A phenylalanine on a strand near the end of the target's chain offers a binder a broad, oily ring to lean on. The target is a DUF4936 domain-containing protein from Cupriavidus, and its partner is a helical minibinder of 82 residues. All structures and binding outcomes here are computed predictions, not laboratory measurements.

Target sequence: MSDHVFVYFRVPEALATEALPHWHRWMETVAEATGIGGTLMRRPETRAGVQTWMECYADVPPAFDATLAGLWRQSGLDQWVDGERQVEHFIDLDML

Starting binder: SDELEELLEEVRELLQEFLNKLKDPEEGRKIIAQLEEKLEKLEEEIEENVKDPELRKHYENRAEDYAFPAEYFEEQFEKAQQ

Predicted complex (target, then binder):
């Protein structure tokens, strides 16, 4: 139906409880700046001592990715992330 | 590793198609089955062909990055059928 942005990253299991309220605040910050309320999820499995977390944003406007990236750089949250954070944008094709 | 990259791209393409077919029960179910098959094959290829622990972690993470939105789209698909 509409464009989606998915953000995936790994959080060390030992840090996950402490990191969670920072992500609730982060997603409030994103919503305040963009009007887009996201959903935070994780896979139930823990692999090699890390959890896999996902932020999901639906109905994103054209400038959303750039705004999200700018906000992320100012957040200081990369300290909680193991490895790289991935952002994927899926396009809603209206050619049906 | 070239085969792994092809499988990853195929999974990504199926996810894009699934998003576009969330309201179509028959096509959505076909795409779910294809995604499950490709993700299983991807796991087998990683286990069989990737022995370096850091490289294995890299490919496992990439596979999970696509499995996660597949699960999300599947959940949205099931809700749309209700």
């Amino acid at each position: 139906m509409s464009d989606h942005v998915f953000v995936y990253f790994r959080v060390p299991e030992a840090l996950a409880t402490e990191a969670l309220p920072h992500w609730h605040r982060w997603m409030e910050t994103v919503a305040e700046a963009t009007g887009i309320g996201g959903t935070l999820m994780r896979r139930p499995e823990t692999r090699a001592g890390v959890q896999t977390w996902m932020e999901c944003y639906a109905d994103v406007p054209p400038a959303f990715d750039a705004t999200l990236a700018g906000l992320w750089r100012q957040s200081g949250l990369d300290q909680w992330v193991d490895g790289e954070r991935q952002v994927e944008h899926f396009i809603d094709l209206d050619m049906l | 590793s070239d085969e792994l990259e092809e499988l990853l791209e195929e999974v990504r393409e199926l996810l894009q198609e699934f998003l576009n077919k969330l309201k179509d029960p028959e096509e959505g179910r076909k795409i779910i089955a294809q995604l499950e098959e490709k993700l299983e094959k991807l796991e087998e290829e990683i286990e069989e062909n990737v022995k370096d622990p850091e490289l294995r972690k890299h490919y496992e993470n990439r596979a999970e990055d696509y499995a996660f939105p597949a699960e999300y789209f599947e959940e949205q698909f099931e809700k749309a059928q209700q």

That ring is target Phe90, which the binder's first helix covers. The third helix lies across target Phe6, Tyr8 and Met54, presenting acidic side chains to target Arg10, Arg43 and Arg47. Every mutation is in the binder, and each mutant is made from the template, meaning the best design so far.

## Mutant 1

L15Y, D65S and F68G likely make the binder much looser than the template. Binder Leu15 touches target Phe90, binder Asp65 pairs with target Arg10, and binder Phe68 nestles among target residues including Met41, Trp53 and Met54. The mutant has no reliable pose. Glycine plausibly empties that niche and weakens the helix, though its effect is not isolated.

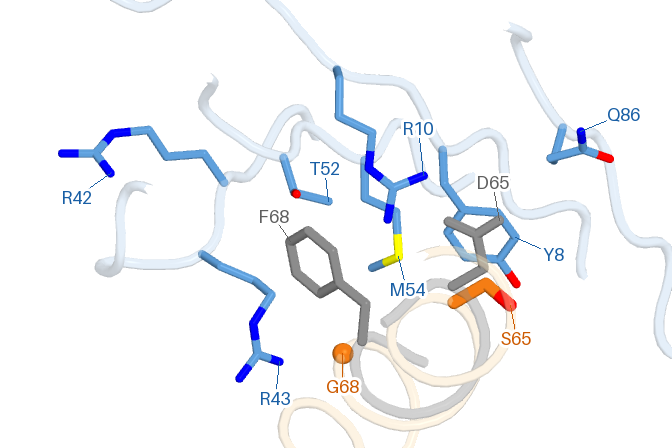
F68G and D65S on the earlier pose, with old side chains gray, new ones orange and target residues, including Tyr8, Arg10 and Met54, blue. These views use one predicted model apiece and draw its polar contacts as dashes; a bond that most other predictions lack is treated as absent in the text.

## Mutant 2

K23R with K57L sharply reduces predicted target engagement. Binder Lys23, in a loop, only grazes target Met1, while binder Lys57 forms a salt bridge with target Asp82. Leucine cannot keep that bridge, but this hardly explains why no dependable pose remains.

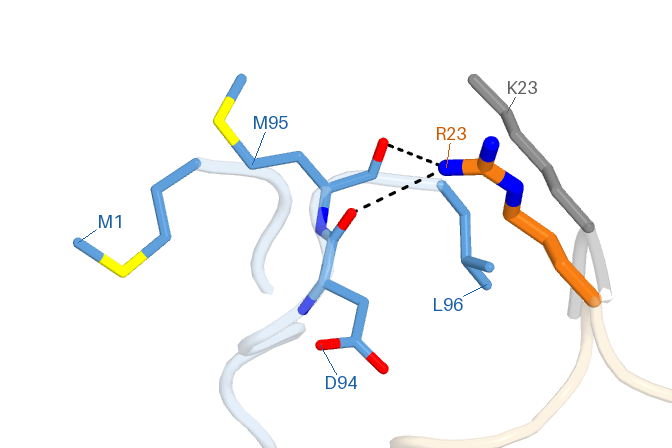
K23R near target Met1, Asp94 and Met95.

## Mutant 3

R12F with P69A is classed as strongly affinity-enhancing in the prediction. Binder residue 12 gives up a salt bridge to target Glu88 and instead lays a ring against target Glu88 and Phe90. Binder Ala69 keeps proline's contacts with target Phe6 and Tyr8, and binder Phe73 now reaches target Phe90. Aromatic packing, a more regular third helix without proline, or both may be responsible. This mutant becomes the template.

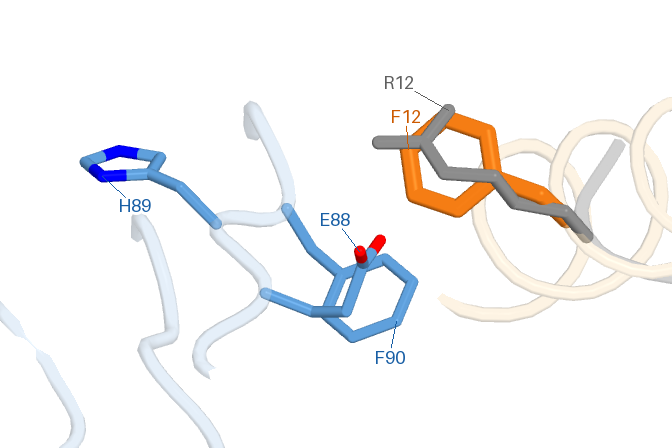
R12F beside target Glu88, His89 and Phe90.

## Mutant 4

Carrying Q16M and F73W, the binder is predicted to bind far worse than the template. Binder Gln16 hydrogen-bonds to the backbone of target Ile91, which methionine's side chain cannot mimic. Binder Phe73 rests on target Phe6 and Phe90, where tryptophan may be too bulky. No trustworthy pose is available to check either idea.

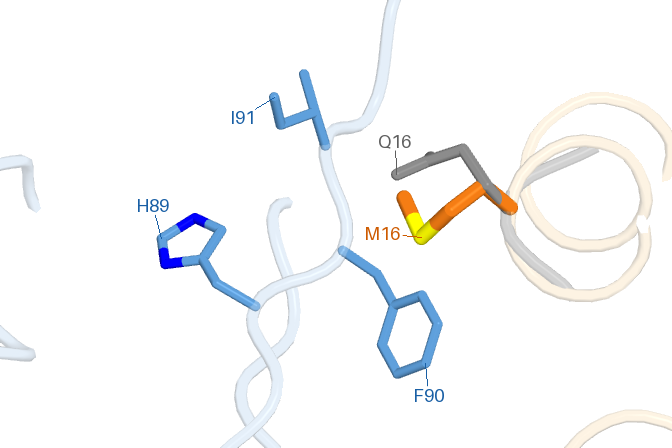
Q16M on the earlier pose, by target Phe90 and Ile91.

## Mutant 5

Against the template, F12Y, E60H and E64R are predicted to leave a much poorer binder. Its placement becomes uncertain. Binder Glu64 pairs with target Arg10, Arg43 and Arg47, so an arginine there probably meets repulsion. The other mutations add a hydroxyl to the ring beside target Phe90 and remove an acid near target Arg47.

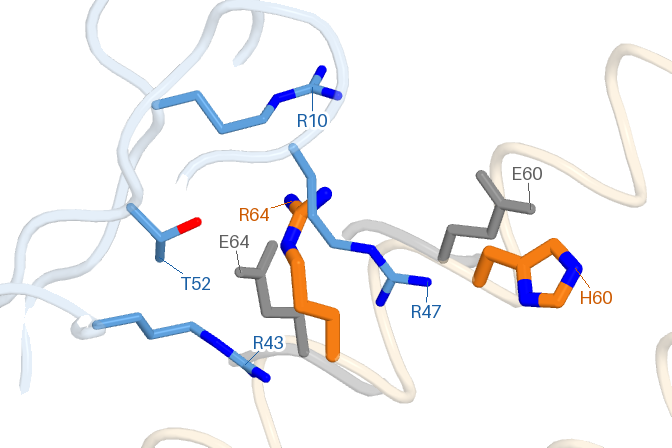
E64R and E60H with target Arg10, Arg43 and Arg47.

## Mutant 6

With R62E and E71F, the binder is expected to bind much less readily. Binder Arg62 only brushes target Gln86, but binder Glu71 forms a salt bridge with target Arg43. Losing that charge pair may help explain the lack of a convincing pose.

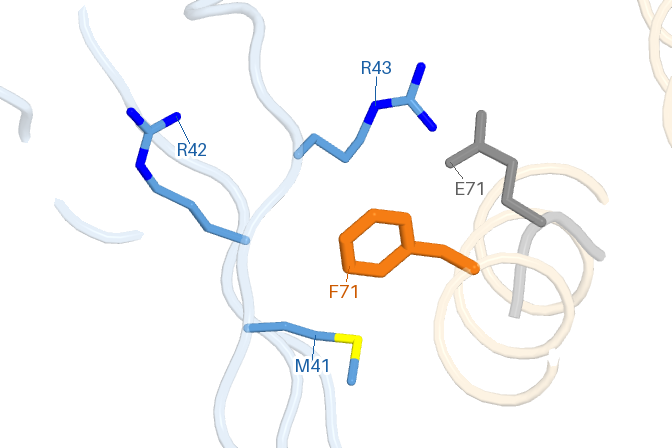
E71F near target Met41, Arg42 and Arg43.

## Mutant 7

E64P and A69L likely loosen binding greatly. Binder Pro64 loses the salt bridges to the target's arginines and may distort the helix, since proline lacks a backbone amide hydrogen. Binder Leu69 keeps target Phe6 but trades target Tyr8 for Met54 and Phe90, so its longer reach brings no net rescue.

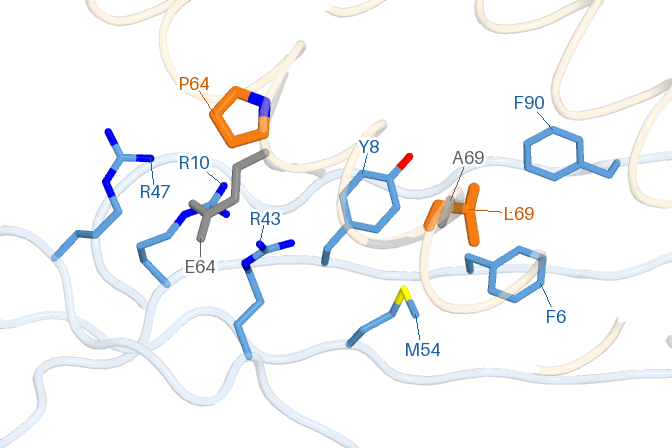
E64P and A69L with target Phe6, Tyr8, Arg43 and Met54.

## Mutant 8

Under F68D and Y72E, modelled engagement falls far below the template's. Binder Phe68 and Tyr72 both cover target Met41 and Met54, and the tyrosine also meets target Phe6 and Cys56. No clear pose survives, probably because burying carboxylates on this greasy surface is costly.

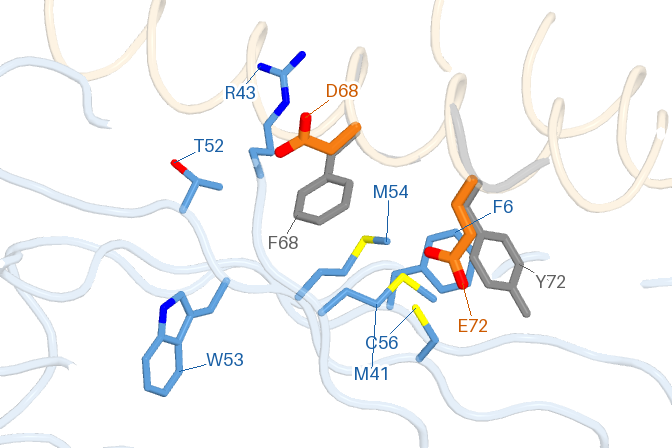
F68D and Y72E on the earlier pose, by target Phe6, Met41 and Met54.

## Mutant 9

R62S, F68W and A69E are computed to be strongly affinity-reducing. The mutant cannot be placed with confidence. Glutamate brings charge to where binder Ala69 meets target Phe6 and Tyr8, and tryptophan may overfill the niche by target Met54. Serine removes only a glancing contact with target Gln86.

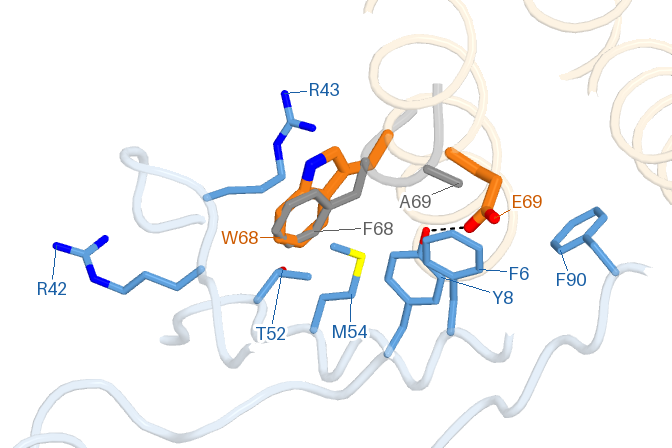
F68W and A69E near target Phe6, Tyr8 and Met54.

## Mutant 10

Carrying L19M, K57F and N61D, the binder is modelled to bind far worse. Binder Met19 adds target Asp92, binder Phe57 finds target Ala48, and binder Asp61 pairs with target Arg10 and Arg47. However, binder Phe12 loses target Glu88 and binder Ala69 loses target Tyr8. The new contacts may come at the expense of the overall fit.

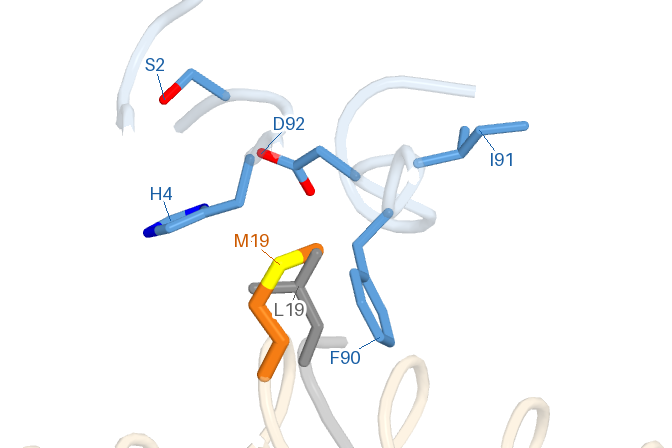
L19M beside target His4, Phe90 and Asp92.

## Mutant 11

Against the template, L19N and Y66K are predicted to leave binding about unchanged. Binder Asn19 gives up leucine's packing against target His4 and Phe90, while binder Lys66 replaces tyrosine's packing against target Glu88 with a salt bridge. The effects may cancel, or both may be small. Neither mutation is kept.

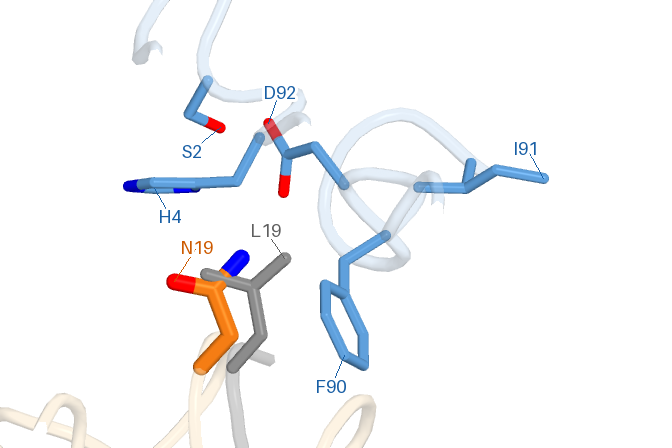
L19N near target Ser2, His4 and Phe90.

## Mutant 12

Given D65P and F73L, the binder is expected to engage far less readily. Its pose is unresolved. Proline removes the acid that pairs with target Arg10 and rests on target Tyr8, and it may kink the helix. Leucine offers target Phe6 and Phe90 less surface than phenylalanine does.

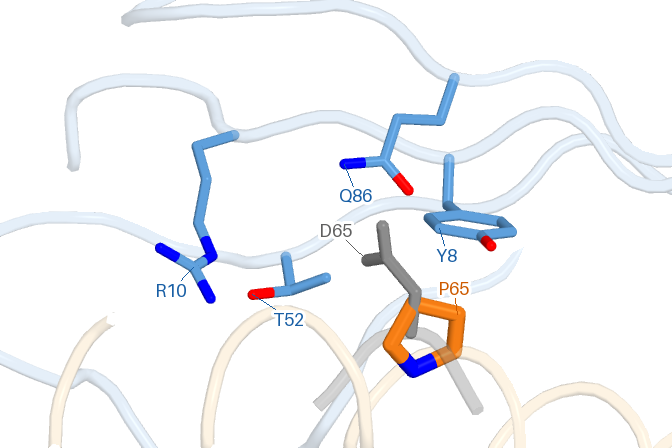
D65P beside target Tyr8 and Arg10.

## Mutant 13

F12Y and F68H likely give a much looser binder than the template. Both make a contacting ring more polar, one against target Phe90 and the other by target Met41 and Met54. Burying unpaired polar atoms could be the cost, though no reliable pose confirms it.

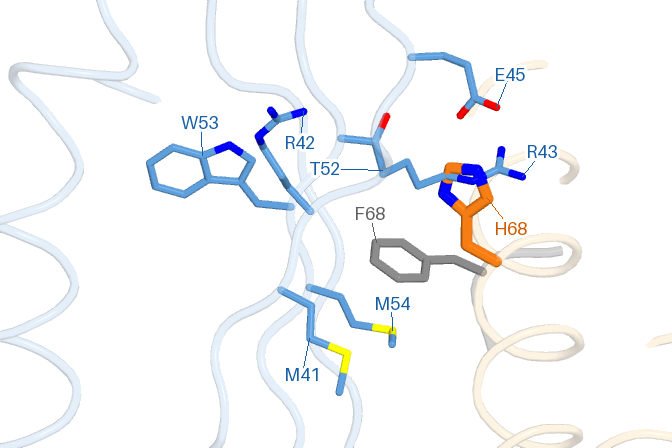
F68H on the earlier pose, among target Met41, Trp53 and Met54.

## Mutant 14

K57F, D65Y and F68L greatly reduce predicted engagement. Tyrosine removes the salt bridge to target Arg10, leucine shrinks the side chain over target Met54, and phenylalanine replaces a lysine that skims target Asp82. With no settled pose, the contacts cannot apportion the loss.

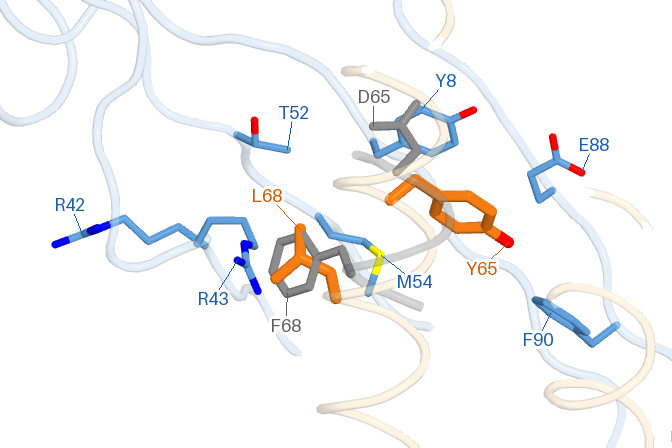
F68L and D65Y near target Tyr8, Arg43 and Met54.

## Mutant 15

E64D, F68L and Q76K are together predicted to be affinity-enhancing. Binder Leu68 keeps the same target neighbours as phenylalanine, suggesting that mutant 14 suffers from its other mutations. The shorter binder Asp64 pairs only with target Arg47, while binder Lys76 makes no lasting contact.

Elsewhere, binder Glu43 and Arg62 gain salt bridges to target Arg47 and Glu88, respectively. The gain may reflect these rearranged charge pairs, but no single mutation can claim it. All three enter the template.

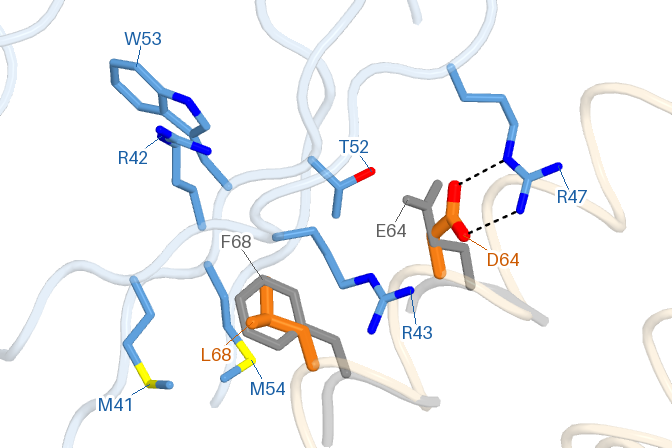
F68L and E64D with target Arg43, Arg47, Thr52 and Met54.

## Mutant 16

Carrying I31V and K38I, the binder is predicted to bind much like the template. Both positions lie in the second helix and have no sustained target contact before or after, which fits the outcome. The template stays as it is.

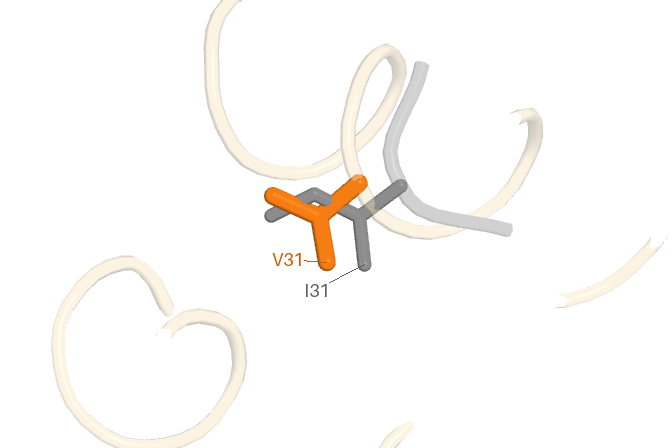
I31V, with no target residue close enough to draw.

## Mutant 17

Against the template, N61R and D64E are predicted to leave a far poorer binder. The pose shifts, and binder positions 61 and 64 lose their respective contacts with target Arg10 and Arg47. Glutamate serves at position 64 in earlier templates, so repulsion between binder Arg61 and target Arg10 is the likelier cause.

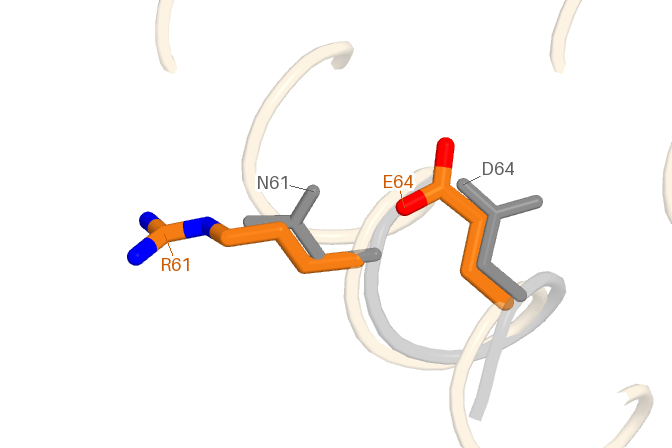
D64E and N61R, with the old binder laid onto the new pose.

## What the target wants

The best design is mutant 15, which carries R12F, E64D, F68L, P69A and Q76K and is predicted to bind far better than the start.

Final binder: SDELEELLEEVFELLQEFLNKLKDPEEGRKIIAQLEEKLEKLEEEIEENVKDPELRKHYENRADDYALAAEYFEEKFEKAQQ

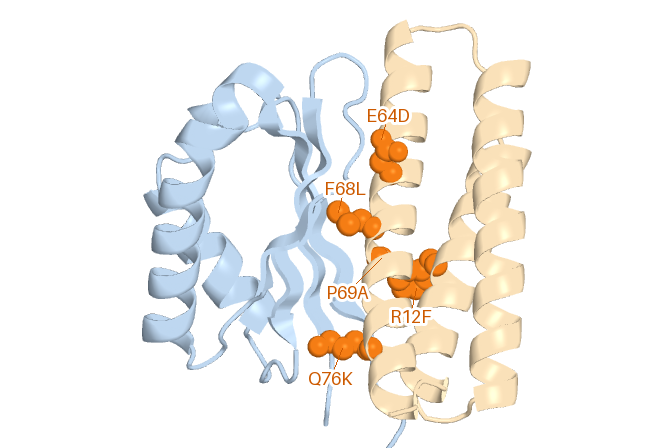
The final complex, with the target pale blue, the binder pale orange and side chains that differ from the start as orange spheres.

The predictions favor a nonpolar core edged with complementary charges, although the mutations come in groups and each position's preference is an inference. On the first helix, binder Phe12, Leu15 and Leu19 cover target Phe90, while binder Gln16 and Asn20 hydrogen-bond to the target backbone. On the third helix, the favored residues are leucine or phenylalanine at 68, a small alanine at 69, and Tyr72 and Phe73, together covering target Phe6, Tyr8, Met41 and Met54.

Around that core, the predictions favor acids at binder positions 43, 60, 64, 65 and 71, facing target Arg10, Arg43 and Arg47. They argue against positive charge at binder positions 61 and 64, acids at 68, 69 and 72, glycine, histidine or tryptophan at 68, and proline within the third helix.